Edits to a helical minibinder against a bacterial PDZ domain

The site posed a problem of mixed chemistry: its strands and neighbouring loops set aromatic and aliphatic side chains beside charged and amide groups. A binder has to cover such nonpolar surface without stranding the polar groups. The target was a PDZ domain-containing protein from Methylacidiphilum kamchatkense, possibly represented here by a single domain, and the binder had 82 residues.

Target: MTVTGDLQNVFGGLHVVDLDPTLRSRLSLSPKATGIYLVDVEGGYPAFDLLYPGDVIEEIRRPGSAPIKIHSVAEFLQLINQIPATESVAVFLQRGNNQMFVLLKP

Starting binder: KPSPSKRKIRRIIRKILKLIKSGGDEDDKEEAAKALQALYNAVQKAKKFKGDDVDDLREPIRKVANAVIDFILDDEKKKAKQ

Co-folded model of the target and the binder:
Amino acid sequence: MTVTGDLQNVFGGLHVVDLDPTLRSRLSLSPKATGIYLVDVEGGYPAFDLLYPGDVIEEIRRPGSAPIKIHSVAEFLQLINQIPATESVAVFLQRGNNQMFVLLKP
Amino acid sequence: KPSPSKRKIRRIIRKILKLIKSGGDEDDKEEAAKALQALYNAVQKAKKFKGDDVDDLREPIRKVANAVIDFILDDEKKKAKQ
Repeated sequence: MTVTGDLQNVFGGLHVVDLDPTLRSRLSLSPKATGIYLVDVEGGYPAFDLLYPGDVIEEIRRPGSAPIKIHSVAEFLQLINQIPATESVAVFLQRGNNQMFVLLKP
Repeated sequence: KPSPSKRKIRRIIRKILKLIKSGGDEDDKEEAAKALQALYNAVQKAKKFKGDDVDDLREPIRKVANAVIDFILDDEKKKAKQ
């Protein structure tokens, strides 16, 4: 499990893990589904009350950029470490049987 | 047979697309955000309470949601450049 609590941008305070076959099956996802699973969201960070435990983060969207598909926690960390503290980011996720965008603002 | 839920969802999608195509001011951005929220609510209602399978609408929903986010985020990019 990876924790992002040290980040100063909109992605601080996340506890995330890679998808694996067991998790894909439990969530009724395709065996080829991509994304990362959100285990917990710490209070006092921008994502609190916008992202929830159980969300599968599939893409992120930065201002002026194309959507970026997320394939692993390692890839996710690499991308979000480059995001300025002042930048809003949209997250495309699956929550239960629903897919949605959530806008994270500093 | 298209369900009433699917027809409502398609109608909301078309409304959003028309708004984004013609709009550009703060009122239009707020209206687009409200319409996207209504879209998510309609999808959730169709799945949760009606048991409708709206899986064939997944891609249209994703496309229009991306378009709303583009519409909103372009303003933040312009502010950052100033």

All structures were computed, and each effect came from comparing modelled interfaces, with nothing measured. Each mutant was compared with the parent sequence, meaning the best design up to that point.

Mutant 1. Tyr40→Phe/Arg58→Ile removed a hydroxyl from binder helix 2 and a charge from helix 3. The starting binder could not be placed reliably on the target, so neither residue had known partners. Basically, the pair pushed predicted binding nowhere. The placement remained uncertain, and the parent sequence was kept.

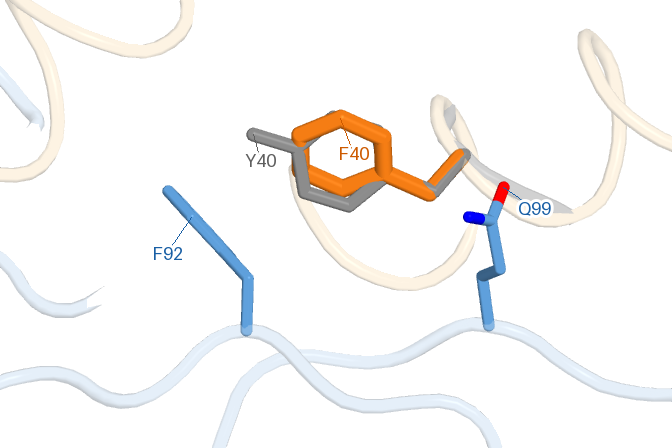
Tyr40→Phe near target Phe92 and Gln99, with the old binder overlaid on the new pose, the old side chain gray, the new one orange and target residues blue. The close-ups each come from a single predicted structure, whose polar contacts are dashed; the text goes by what most predictions agree on, which may be fewer bonds.

Mutant 2. Arg58→Phe/Asn66→Asp changed two helix 3 residues, again without assignable contacts. Against the parent sequence, the mutant was predicted to be about equivalent. An added aromatic ring and a more negative helix did not settle the binding mode, and both edits were dropped.

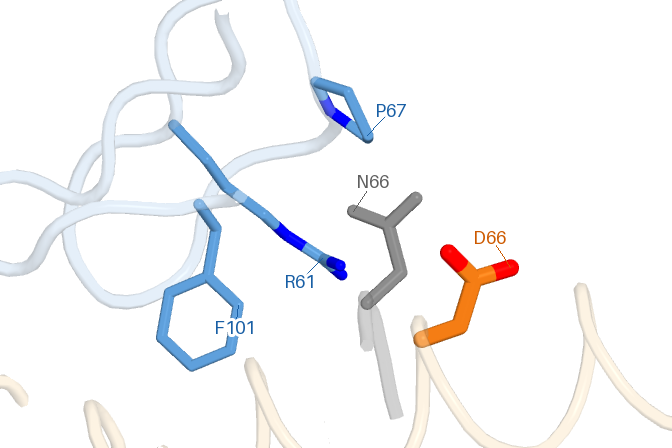
Asn66→Asp with target Arg61, Pro67 and Phe101.

Mutant 3. Arg62→Lys exchanged one positive side chain for another in helix 3, where partners were still undefined. With this edit, the computed affinity stayed about where it was. Without a dependable model of either complex, the tie said little about the position, and arginine was retained.

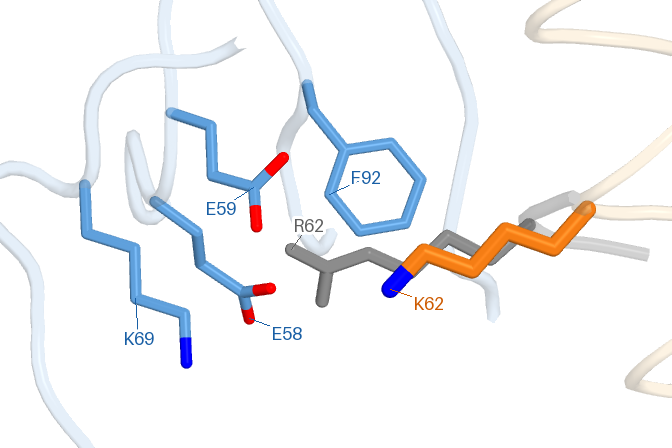
Arg62→Lys with target Glu58, Glu59, Lys69 and Phe92.

Mutant 4. Ala65→Gly removed a methyl group, also without known partners, from helix 3. Predicted engagement of the target intensified greatly. The binder now took up a well-defined pose, with Gly65 just grazing target Phe101. Glycine usually destabilizes a helix, so the gain probably came from clearance that let the helix lie close to the ring. This mutant became the parent sequence.

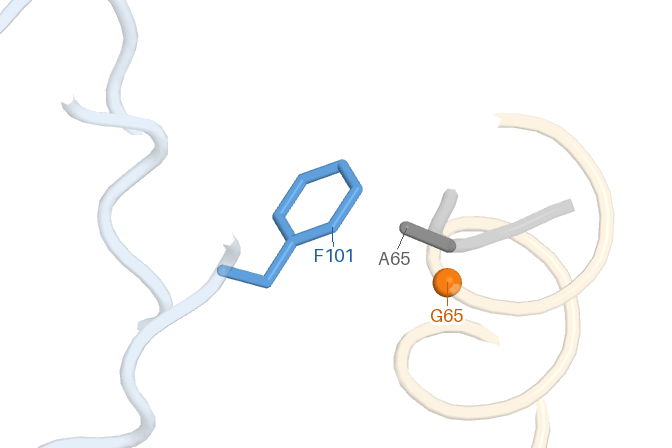
Ala65→Gly with target Phe101.

Mutant 5. Gly65→Asn/Asp70→Glu enlarged two binder residues, the glycine beside target Phe101 and an aspartate that formed a salt bridge with target Arg61. The mutant was predicted to rank far below the parent sequence as a binder, and it had no reliable placement. Crowding at position 65 was a plausible cause, but the longer acid might also have disturbed the salt bridge. Neither edit was kept.

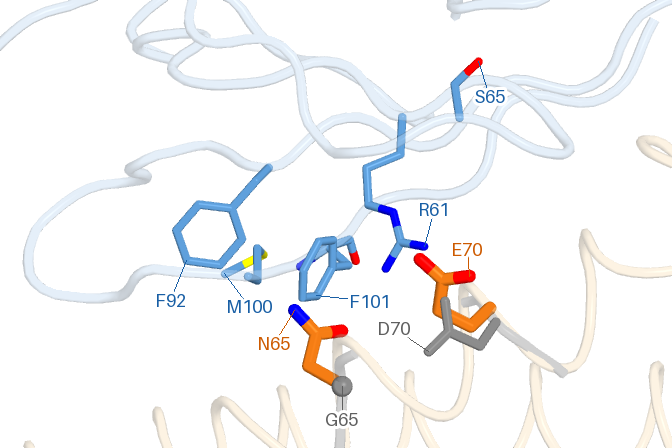
Gly65→Asn/Asp70→Glu overlaid on the earlier pose, with target Arg61, Phe92, Met100 and Phe101.

Mutant 6. Ile69→Lys replaced a helix 3 residue that lay against target Arg61, Ala90 and Phe101. Basically, the edit pushed predicted binding sharply downward, and the defined pose was lost. Lysine presumably gave up the branched nonpolar fit while bringing a positive charge into a largely hydrophobic patch next to an arginine. Isoleucine was retained.

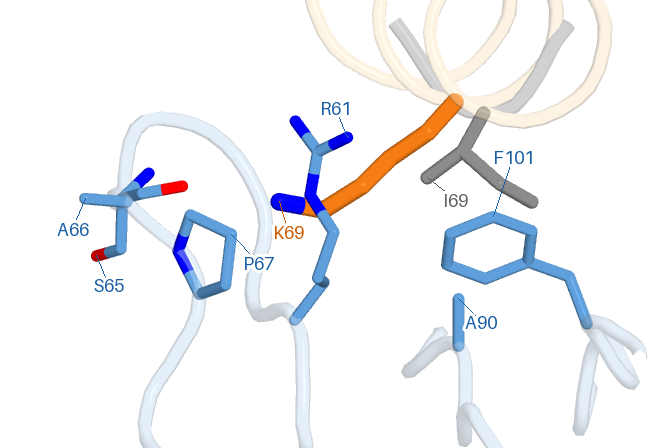
Ile69→Lys overlaid on the earlier pose, with target Arg61, Ala90 and Phe101.

Mutant 7. Ile13→Arg/Asp55→Glu altered residues in helices 1 and 3 that had no consistent contact with the target. Against the parent sequence, modelled binding was weaker, and the pair was discarded. Neither new residue made a lasting contact, so the interface did not explain the loss. An effect on the binder's own fold was possible but not shown.

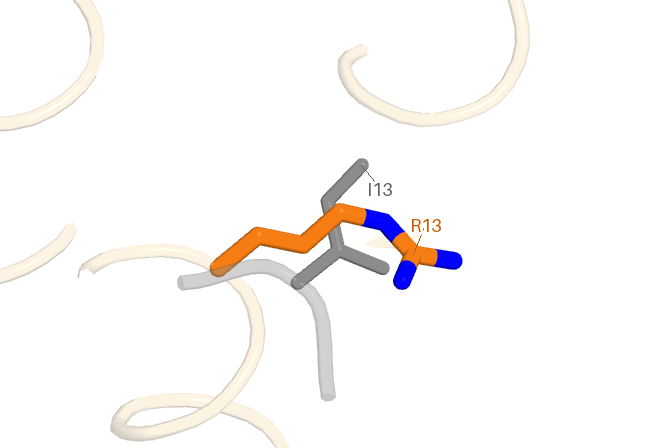
Ile13→Arg, with no target residue close enough to be drawn.

Mutant 8. Tyr40→Met replaced a binder ring that rested on target Met100 and Phe101 and hydrogen-bonded to the Phe101 backbone. With this edit, the predicted affinity fell steeply. Met40 touched target Gln99 instead. Binder Lys47 lost its bond to the Asn97 backbone, Ile72 left target Leu103, and Asn66 left Phe101 to pack against Arg61 and Pro67. Binder Leu36 gained contact with Phe101. These scattered changes suggested that tyrosine had held the wider interface in register, and it was kept.

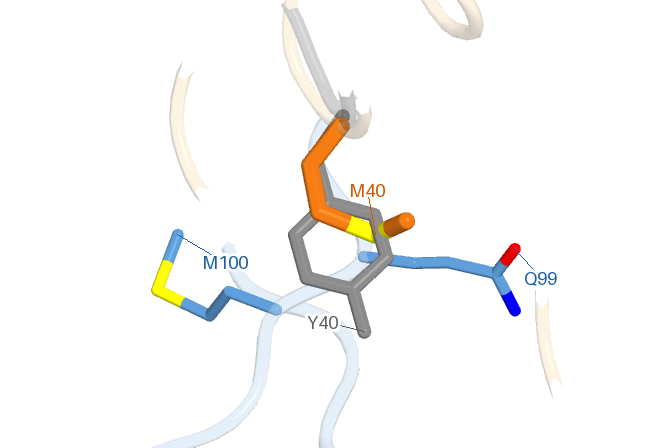
Tyr40→Met with target Gln99 and Met100, the old binder overlaid on the new pose.

Mutant 9. Glu30→Ile/Gly65→Lys changed a helix 2 residue with no regular target partner and the glycine next to target Phe101. Predicted engagement waned greatly. Lys65 formed a salt bridge with target Glu59 and lay against Phe92, but the binder shifted. Its Glu26 paired with target Lys105, and its Ala33 and Leu36 reached Phe101, while Tyr40 lost both interactions with Phe101 and Lys47 lost its bond to Asn97. Bulk at position 65 may have forced this unfavorable exchange, although a role for Ile30 could not be excluded. Both edits were dropped.

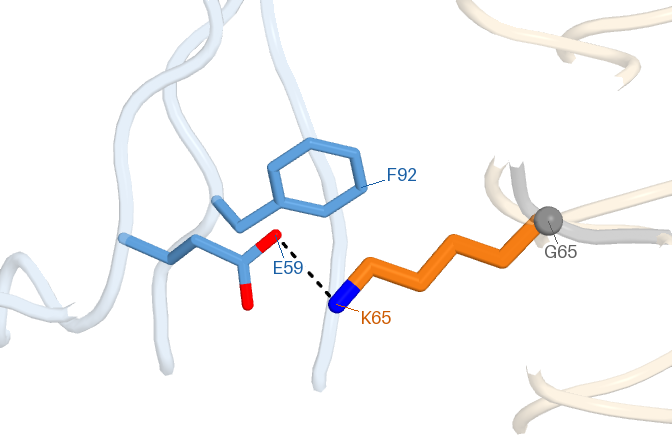
Gly65→Lys with target Glu59 and Phe92, the old binder overlaid on the new pose.

Mutant 10. Leu73→Val shortened a helix 3 side chain that nestled against target Arg61, Pro63 and Ser88. The mutant was predicted to rank far below the parent sequence, and its position on the target became uncertain. Valine probably could not reach these partners, and its branching near the backbone is also less suited to a helix. Leucine stayed.

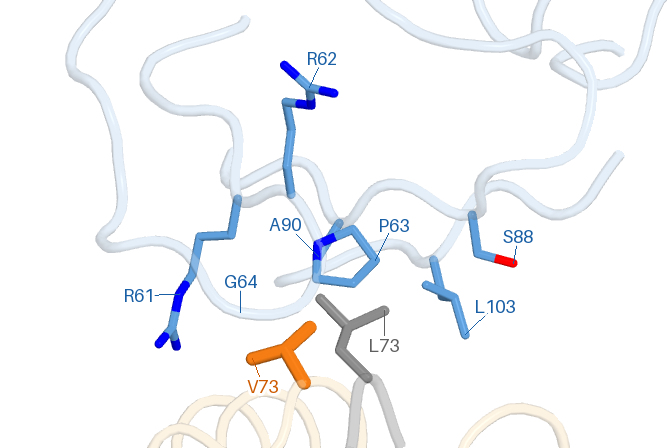
Leu73→Val with target Arg61, Pro63, Ser88 and Leu103.

Mutant 11. Tyr40→His put a smaller, more polar ring in place of the one that contacted target Met100 and Phe101. Basically, the edit pushed predicted binding downward, though less severely than methionine had. His40 kept the Met100 contact and the hydrogen bond to the Phe101 backbone but no longer packed against Phe101, while binder Leu73 gained contact with target Leu103. The hydrogen bond apparently preserved only part of what tyrosine supplied, and the edit was not adopted.

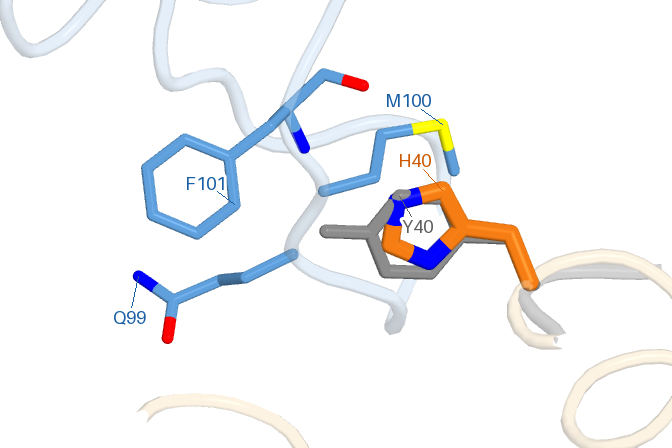
Tyr40→His with target Gln99, Met100 and Phe101.

Mutant 12. Val43→Thr swapped a methyl for a hydroxyl on a helix 2 residue that only brushed target Asn98. Against the parent sequence, predicted binding was roughly equivalent. Thr43 made the same light contact, suggesting that this polar edge accepted either of two similarly shaped side chains. Valine was retained.

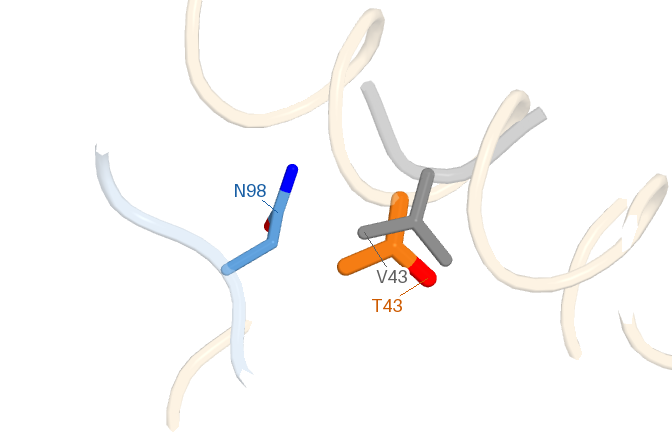
Val43→Thr with target Asn98.

Mutant 13. Tyr40→Trp/Arg58→Ala enlarged the ring on target Met100 and Phe101 and trimmed an arginine that lightly touched target Gln99. With these edits, the computed affinity fell sharply, and no trustworthy pose remained. Tryptophan is bulkier than tyrosine and holds its hydrogen-bond donor elsewhere, which made it the likelier cause, but the effects were not separated. The pair was discarded.

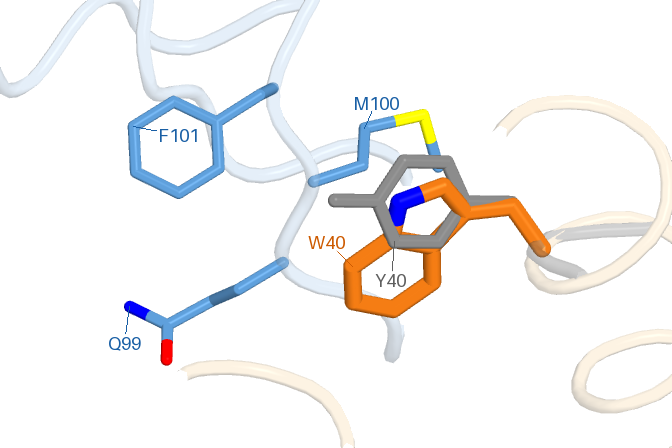
Tyr40→Trp overlaid on the earlier pose, with target Gln99, Met100 and Phe101.

Mutant 14. Lys47→Arg/Asn66→Asp changed two polar binder residues. Lys47 had hydrogen-bonded to target Asn98 and the Asn97 backbone, while Asn66 had bonded to Arg61 and leaned on Phe101. Predicted engagement intensified greatly. Arg47 kept both bonds, and Asp66 kept the Phe101 contact but not the bond to Arg61, so the contacts alone did not explain the gain. Arginine's multiple donors might have improved bond geometry, or aspartate might have complemented the nearby positive charge. Neither edit was tested alone, and Asn66→Asp had brought no gain in mutant 2, with a different companion edit and no settled pose. Both entered the new parent sequence.

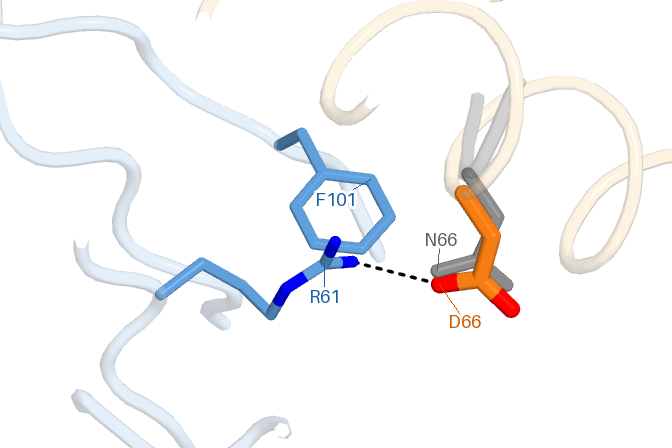
Asn66→Asp with target Arg61 and Phe101.

Mutant 15. Gln44→Asn shortened a helix 2 amide that lay against target Asn98. The mutant was predicted to rank alongside the parent sequence. Asn44 hydrogen-bonded to Asn98 in place of the packing contact, an apparently even trade, perhaps because water competes for such bonds. Glutamine was kept.

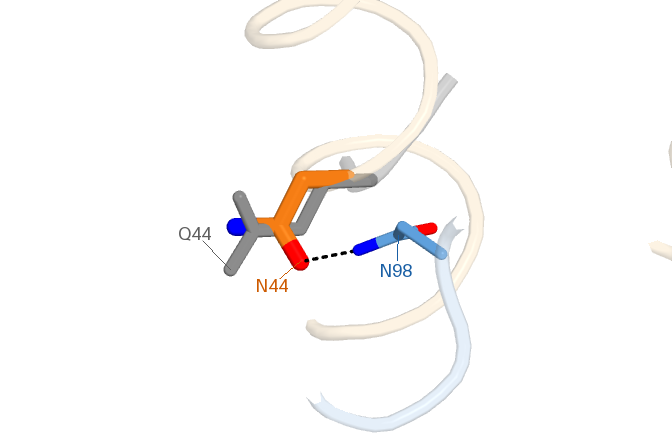
Gln44→Asn with target Asn98.

Mutant 16. Tyr40→Met was made in the updated parent sequence, where tyrosine still packed against target Met100 and Phe101 and bonded to the Phe101 backbone. Basically, the edit pushed predicted binding far downward. Met40 retained only the Met100 contact, and binder Leu73 lost touch with target Ser88. The edits at positions 47 and 66 evidently did not compensate for the missing ring and hydroxyl, so tyrosine remained.

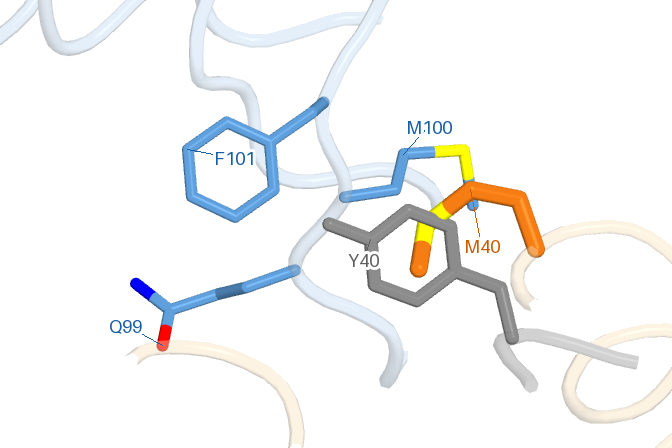
Tyr40→Met with target Gln99, Met100 and Phe101.

The best design was mutant 14, carrying Ala65→Gly/Lys47→Arg/Asn66→Asp. Its interface was modelled with confidence, and it was predicted to bind far better than the starting binder.

Final binder: KPSPSKRKIRRIIRKILKLIKSGGDEDDKEEAAKALQALYNAVQKARKFKGDDVDDLREPIRKVGDAVIDFILDDEKKKAKQ

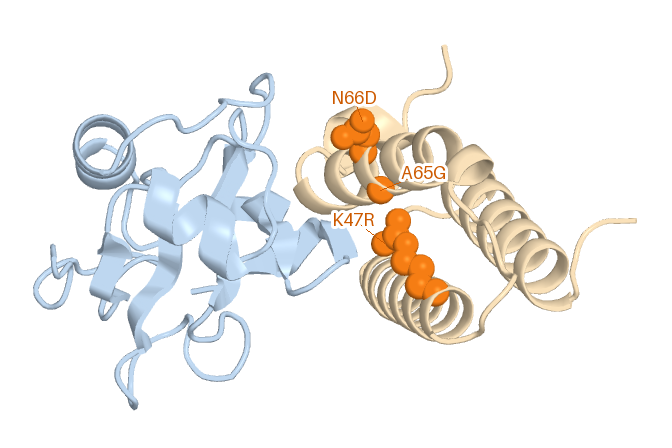
The whole final complex, with the target pale blue, the binder pale orange and side chains that differ from the start as orange spheres.

The predictions favored two helices converging on target Phe101. From helix 2, binder position 40 was best served by tyrosine, which combined packing on Met100 and Phe101 with a backbone hydrogen bond. Helix 3 needed glycine at 65, apparently for clearance, and suitably sized nonpolar side chains: Ile69 against target Arg61, Ala90 and Phe101, and Leu73 against Arg61, Pro63 and Ser88. Binder Ile72 covered target Leu103, but was not varied.

Charged residues surrounded this core. Binder Arg62 paired with target Glu59 and lay on Phe92 and Phe101, and Asp70 paired with Arg61, although neither was tested alone in a settled pose. Arg47, bonding to target Asn97 and Asn98, and Asp66, against Phe101, were favored as a pair. Positions 43 and 44 tolerated conservative changes. The predictions argued against replacing Tyr40, adding a side chain at 65, placing a positive charge at 69, shortening Leu73, or accepting new salt bridges at the cost of the contacts around Phe101.